The target is a metal-binding protein, and the binder is a nanobody (VHH).

Target sequence: MGERTEILVCIKCKRGTDVTDDGERPGQRLFDELQARGLPEGLDLRAVECLQNCDSGCSVALRGGGDKWTYLYGNLHEASHLDTLIEGAALYHETSDGLIPWRTRPEHFKRNCIARIPPLEDNNG

Starting nanobody: EVQLLESGGGEVQPGGSLRLSCAASGFLFGYFSMSWYRQAPGKQREWVSVIKLSGSTEYAESVKGRFTISRDNAKNTLYLQMSSLRAEDTAVYYCVRALSSEYYRSEEDAGYWGQGTLVTVKP

The two are predicted to dock like this:
């Protein structure tokens, strides 16, 4: 059975800018551009209010079933990283444990991993 | 499981055209870079072309200007339009899901391979 992959996008992200709340936030633009791309079945795009990483924004988390590591990535820009996120999420989706093999891992993911969180199921045996 | 099924190969005269198709299933087709490789008799497999999920394309120098890679994500199908065919284009052509958009130019960078379809350009 294929577990679903969630792409959690911080929509409140200002990308650490001087820009006030008068304009559309970069995190909301990132979410909107991902949504407009039309993600295939099995990948769910979710907006979240805050991932506590505004200074290294924009931030996205990749989360799968209880057997997978959850990864938090930062420094994402809607003009530059849409394909990276989509391909990286698809690669993540195919793993059994959330660990994309280093050779295939997008370069941005190698350089901008903020945190990884162990699988929930790892503790239950 | 990942399945890649090529079709459209056959015999053609020099200067002629063929369109290869690759039906994909078992994976999220629109999320992966797709490539064509080929293997001429007695030669190593060589990369021919890639199409990335953005639609960006690249070609081996030997086919640039003559071959066009494309995809239809609604039909899970990869295409290679070949024109101005030459005898040296005779090969088995393989549909390949690339390991990534960053690693696609060598046989080691292929992820999954189809069975191949033979293209023969008559001398």
């Amino acid at each position: 059975m294929g577990e679903r992959t969630e792409i959690l996008v911080c929509i409140k992200c200002k990308r650490g800018t001087d820009v006030t709340d008068d304009g559309e936030r970069p995190g909301q633009r990132l979410f909107d551009e991902l949504q407009a791309r039309g993600l295939p079945e099995g990948l769910d795009l979710r907006a979240v209010e805050c991932l506590q990483n505004c200074d290294s924004g924009c931030s996205v988390a990749l989360r799968g079933g209880g057997d997978k590591w959850t990864y938090l990535y930062g420094n994402l820009h809607e003009a530059s990283h849409l394909d990276t996120l989509i391909e990286g999420a698809a690669l993540y989706h195919e793993t059994s444990d959330g660990l994309i093999p280093w050779r295939t891992r997008p370069e941005h993911f190698k350089r901008n991993c903020i945190a990884r969180i162990p699988p929930l199921e790892d503790n239950n045996g | 499981e990942v399945q890649l099924l090529e079709s459209g190969g056959g015999e053609v005269q020099p200067g002629g055209s063929l369109r290869l198709s690759c039906a994909a299933s078992g994976f999220l087709f629109g999320y992966f870079s797709m490539s064509w490789y080929r293997q001429a008799p007695g030669k190593q497999r060589e990369w021919v072309s890639v199409i990335k999920l953005s639609g960006s394309t690249e070609y081996a120098e030997s086919v640039k200007g003559r071959f066009t890679i494309s995809r239809d994500n609604a039909k899970n199908t990869l295409y290679l339009q070949m024109s101005s065919l030459r005898a040296e284009d005779t090969a088995v052509y393989y549909c390949v899901r690339a390991l990534s958009s960053e690693y696609y130019r060598s046989e080691e960078d292929a992820g999954y391979w189809g069975q191949g379809t033979l293209v023969t350009v008559k001398p």

The site centres on a helical stretch of the target carrying acidic Asp83, Glu87 and Glu94 among nonpolar Ile86, Ala90 and Leu91. Target segments Gly38 to Pro40 and Arg103 to Lys110 also contribute. Numbering runs sequentially along each chain, without an antibody scheme. Every structure, gain and loss described here is computed, not measured.

## Step 1: Positions 98 and 99

Changing alanine 98 to valine and leucine 99 to valine, both in the binder's CDR3, gives a predicted loss. Ala98 has no persistent contact, while Leu99 rests against target Thr104. The variant cannot be placed reliably, so its contacts are unknown. The starting design remains the parent sequence, on which the next change is made.

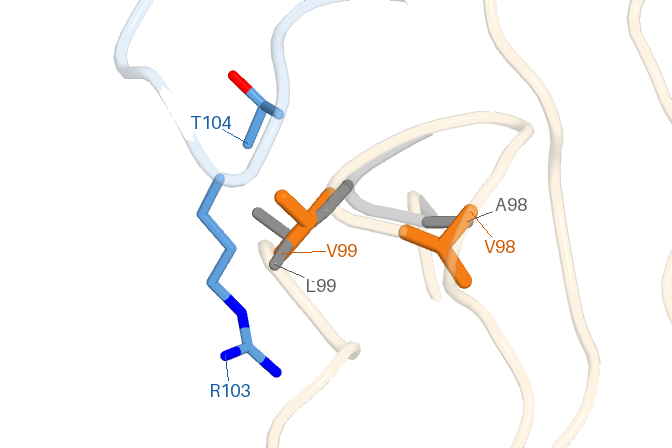
Valines 98 and 99 overlaid on the parent pose near target Arg103 and Thr104, with old side chains gray, new ones orange and target residues blue. Throughout, dashed lines are the polar contacts of just the one model drawn; a bond that most other predictions lack is treated as absent in the text.

## Step 2: Positions 99 and 100

With leucine 99 to valine and serine 100 to glycine, predicted affinity falls. Ser100 only grazes target Glu87 and Thor104, and the variant has no dependable pose. Both rejected variants shorten Leu99, suggesting that its reach matters, although neither isolates it.

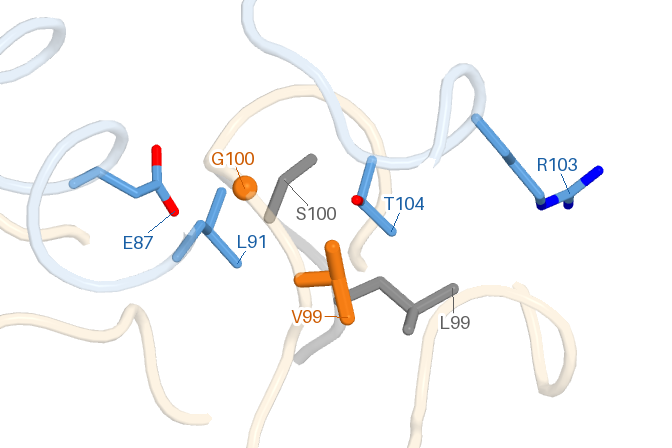
Val99 and Gly100 overlaid on the parent pose near target Glu87, Leu91, Arg103 and Thr104.

## Step 3: Position 110

Alanine 110 to tyrosine, in CDR3, brings a predicted gain. Alanine has no lasting contact, and tyrosine merely brushes target Arg103 and Thr104, so the benefit may be indirect. The backbone of binder Ser33 now hydrogen-bonds to target Glu87, and binder Leu99 packs against Glu87 and Pro106, while binder Leu53 and Ser101 lose their Glu87 contacts. Tyr110 enters the parent sequence.

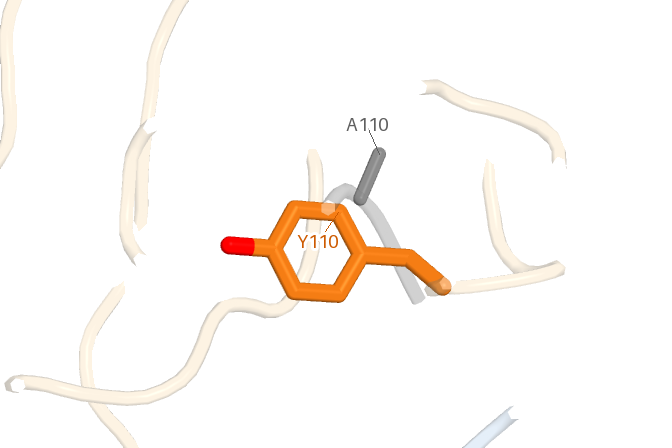
Alanine 110 to tyrosine, with the old binder overlaid on the new pose.

## Step 4: Positions 101 and 106

Serine 101 to lysine with serine 106 to aspartate produces a large predicted loss. In the parent sequence, Ser101 lightly touches target Thr84 and Ser106 has no stable partner. Two charges enter CDR3 and no reliable pose emerges, but these sparse contacts do not explain why.

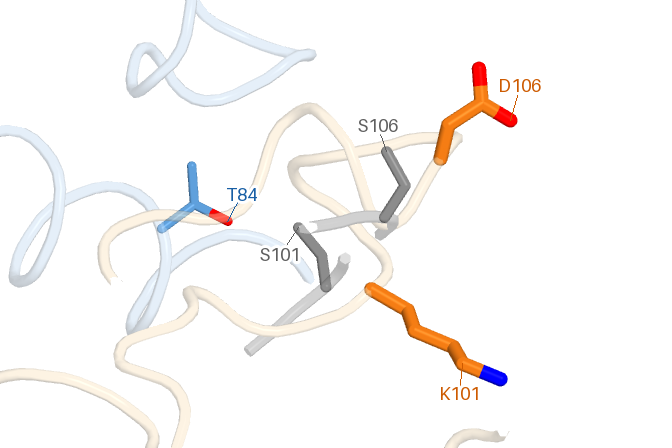
Lys101 and Asp106 overlaid on the parent pose near target Thr84.

## Step 5: Positions 101 and 109

Pairing serine 101 to lysine with aspartate 109 to glycine makes predicted affinity fall sharply. Asp109, in CDR3, only skims target Arg103 and Thr104 beforehand, and the new placement is uncertain. Suspicion falls on the lysine shared with step 4.

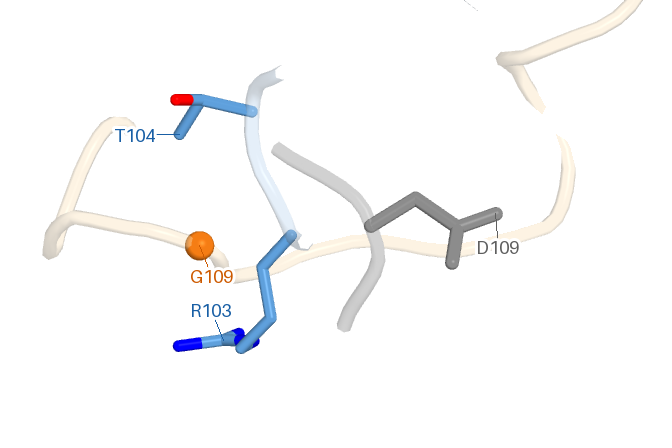
Gly109 overlaid on the parent pose near target Arg103 and Thr104.

## Step 6: Positions 32 and 109

The variant with phenylalanine 32 to histidine and aspartate 109 to glycine is expected to be a much weaker binder. Phe32, in CDR1, lies against target Glu87, Ala90 and Leu91. Histidine is more polar and glycine more flexible, but without a trustworthy pose or separate tests, the cause stays open.

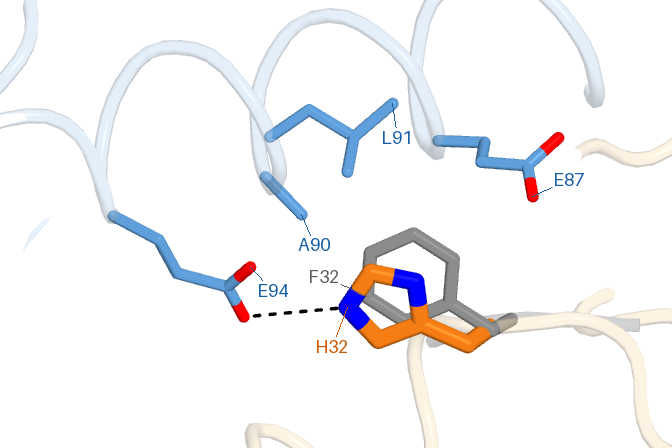
Phenylalanine 32 to histidine beside target Glu87, Ala90, Leu91 and Glu94.

## Step 7: Position 101

On its own, serine 101 to lysine gives a large predicted loss, enough to account for steps 4 and 5. A small residue beside target Thr84 becomes long and charged, and the pose is unresolved. Perhaps CDR3, as arranged in this parent sequence, cannot accommodate it. Tyr110 remains the only change kept.

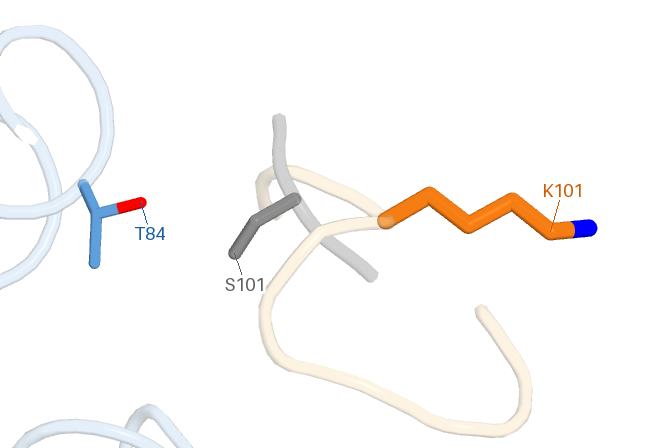
Serine 101 to lysine beside target Thr84.

## Step 8: Positions 32 and 98

Phenylalanine 32 to histidine comes with alanine 98 to threonine, and predicted affinity rises. His32 keeps the packing against target Leu91, gives up Glu87 and Ala90, and hydrogen-bonds to Glu94, which phenylalanine's ring cannot do. Thr98, like alanine, scarcely reaches target Glu87.

Binder Leu28 gains packing with target Ala90 and Glu94, plus a backbone hydrogen bond to the latter, while binder Glu102 leaves target Pro106. Both changes are kept, though neither can be credited alone.

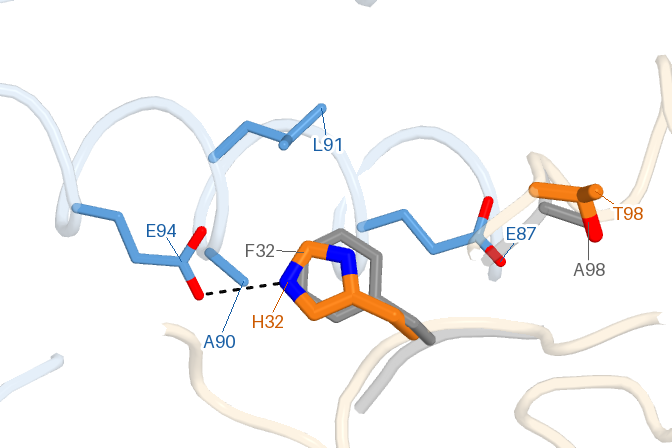
His32 and Thr98 with target Glu87, Ala90, Leu91 and Glu94.

## Step 9: Positions 32 and 109

Histidine 32 to methionine and aspartate 109 to glycine together yield a predicted gain. Flexible, nonpolar Met32 packs against target Glu87 and Leu91, and Gly109 just reaches Arg103. Binder Arg105 gains a salt bridge to target Glu107, possibly because glycine lets CDR3 settle differently. Binder positions 32 and 28 lose their hydrogen bonds to Glu94, so those bonds appear dispensable. Both changes carry forward.

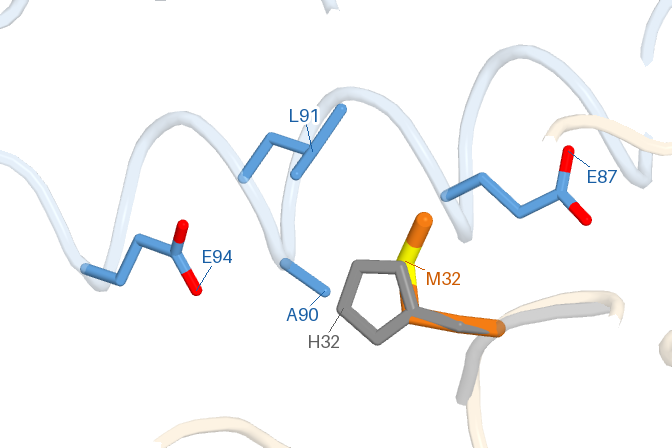
Histidine 32 to methionine beside target Glu87, Ala90, Leu91 and Glu94.

## Step 10: Positions 31 and 111

After tyrosine 31 to aspartate and glycine 111 to serine, predicted affinity falls steeply. Tyr31, in CDR1, covers target Leu39, Pro40 and Ile86, a nonpolar patch that probably suits a short carboxylate poorly. Gly111, in CDR3, shares a backbone-to-backbone hydrogen bond with target Arg103, which serine might disturb. No reliable pose confirms either explanation.

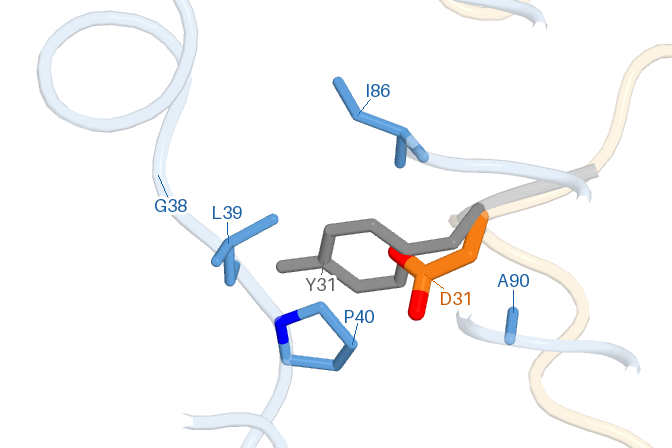
Asp31 overlaid on the parent pose near target Leu39, Pro40 and Ile86.

## Step 11: Positions 32 and 99

Methionine 32 to phenylalanine with leucine 99 to valine is expected to make a far weaker binder. Met32 contacts target Glu87 and Leu91, and Leu99 spans Glu87 and Pro106; their replacements cannot be located with confidence. Since earlier parent sequences tolerate phenylalanine, the shorter valine is the likelier cause.

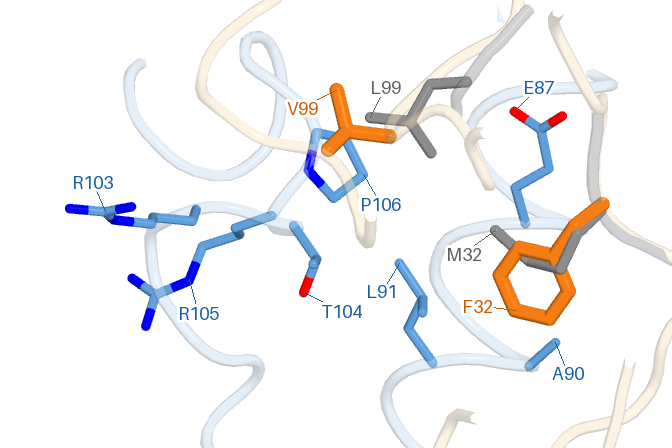
Phe32 and Val99 overlaid on the parent pose near target Glu87, Leu91, Thr104 and Pro106.

## Step 12: Positions 33 and 53

Serine 33 to alanine in CDR1 and leucine 53 to isoleucine in CDR2 bring a large predicted loss. Ser33 hydrogen-bonds to target Glu87 through both backbone and hydroxyl, and Leu53 fits against Asp83, Ile86 and Glu87. Removing the hydroxyl or moving the side-chain branch could spoil this fit, though the new pose is uncertain.

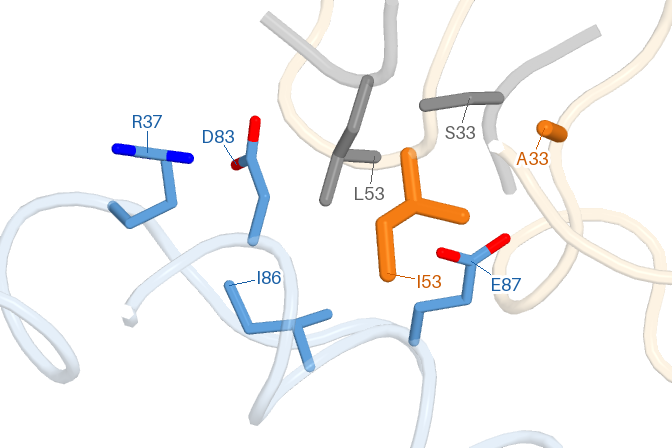
Ala33 and Ile53 with target Arg37, Asp83, Ile86 and Glu87.

## Step 13: Positions 33 and 97

With serine 33 to asparagine and arginine 97 to tyrosine, predicted affinity falls heavily. Tyrosine cannot reproduce the salt bridge from Arg97, in CDR3, to target Glu94, and asparagine may be too bulky for serine's place beside target Glu87. Either could explain the lack of a credible pose.

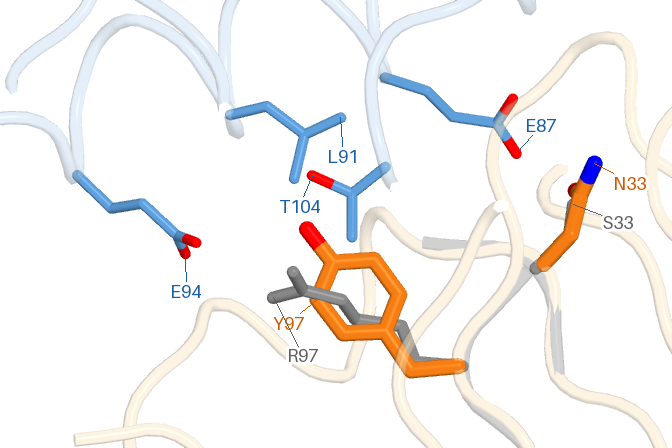
Asn33 and Tyr97 overlaid on the parent pose near target Glu87, Leu91, Glu94 and Thr104.

## Step 14: Positions 99 and 101

Leucine 99 to glutamine plus serine 101 to asparagine results in a large predicted loss. Polar glutamine may substitute poorly for leucine against target Glu87 and Pro106, while asparagine adds bulk near Thr84. The variant's contacts are unresolved, and the parent sequence is still that of step 9.

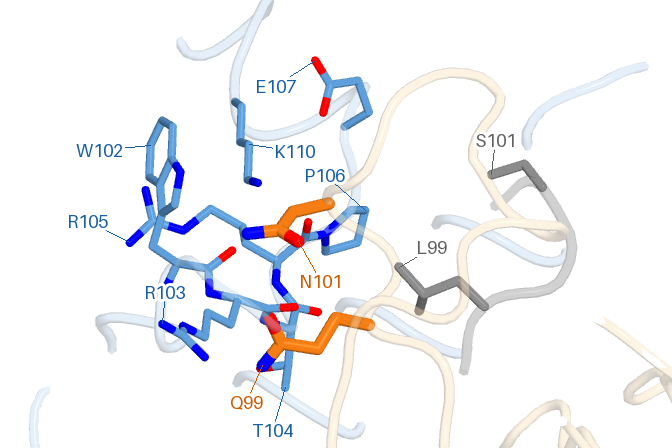
Gln99 and Asn101 overlaid on the parent pose near target Arg103, Thr104, Pro106 and Glu107.

## Step 15: Positions 32 and 101

Methionine 32 to phenylalanine with serine 101 to lysine is expected to make a stronger binder. Phe32 keeps target Leu91 and exchanges Glu87 for Ala90. Lys101 replaces a faint touch on target Thr84 with a hydrogen bond to the backbone of Ser80. The backbone of binder Glu108 also bonds to target Arg103, and binder Tyr110 settles against Thr104.

The contrast with step 7, which also has Phe32 and Lys101, is instructive. Only Thr98 and Gly109 differ, so one or both probably reshape CDR3 to admit lysine. Both new changes are kept.

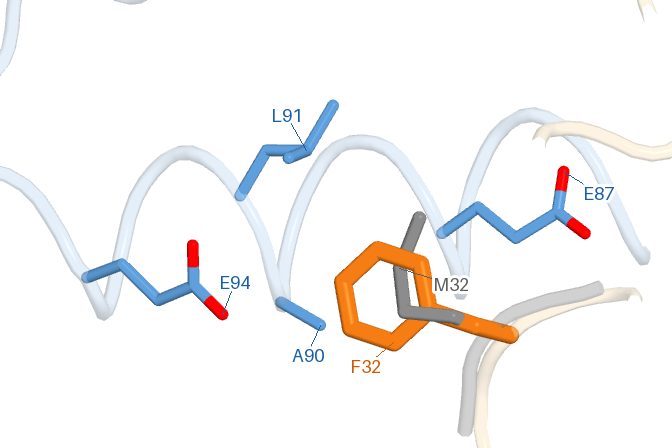
Methionine 32 to phenylalanine beside target Glu87, Ala90, Leu91 and Glu94.

## What the target favors

Step 15 gives the best design, a large predicted gain over the start, carrying Thr98, Lys101, Gly109 and Tyr110.

Final sequence: EVQLLESGGGEVQPGGSLRLSCAASGFLFGYFSMSWYRQAPGKQREWVSVIKLSGSTEYAESVKGRFTISRDNAKNTLYLQMSSLRAEDTAVYYCVRTLSKEYYRSEEGYGYWGQGTLVTVKP

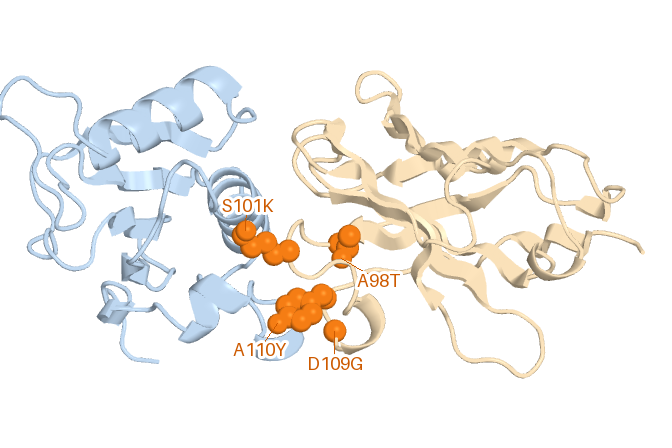
The final complex, with the target pale blue, the binder pale orange and side chains that differ from the start as orange spheres.

The predictions favor nonpolar packing from binder Leu28 and Tyr31 around target Pro40, from Leu53 against Ile86, and from Leu99 against Leu91 and Pro106. Binder position 32 accepts phenylalanine, histidine or methionine, depending on context, each reaching target Leu91.

They also favor polar partners for the target's glutamates: binder Ser33 and Ser100 for Glu87, Arg97 for Glu94, and Arg105 and Tyr110 for Glu107. Lys101 is favored only alongside Thr98 and Gly109, so these are best kept together.

The predictions argue against shortening binder Leu99 or making it polar, putting an acid at 31, and replacing Ser33, Leu53 or Arg97, though each of these warnings rests on paired changes.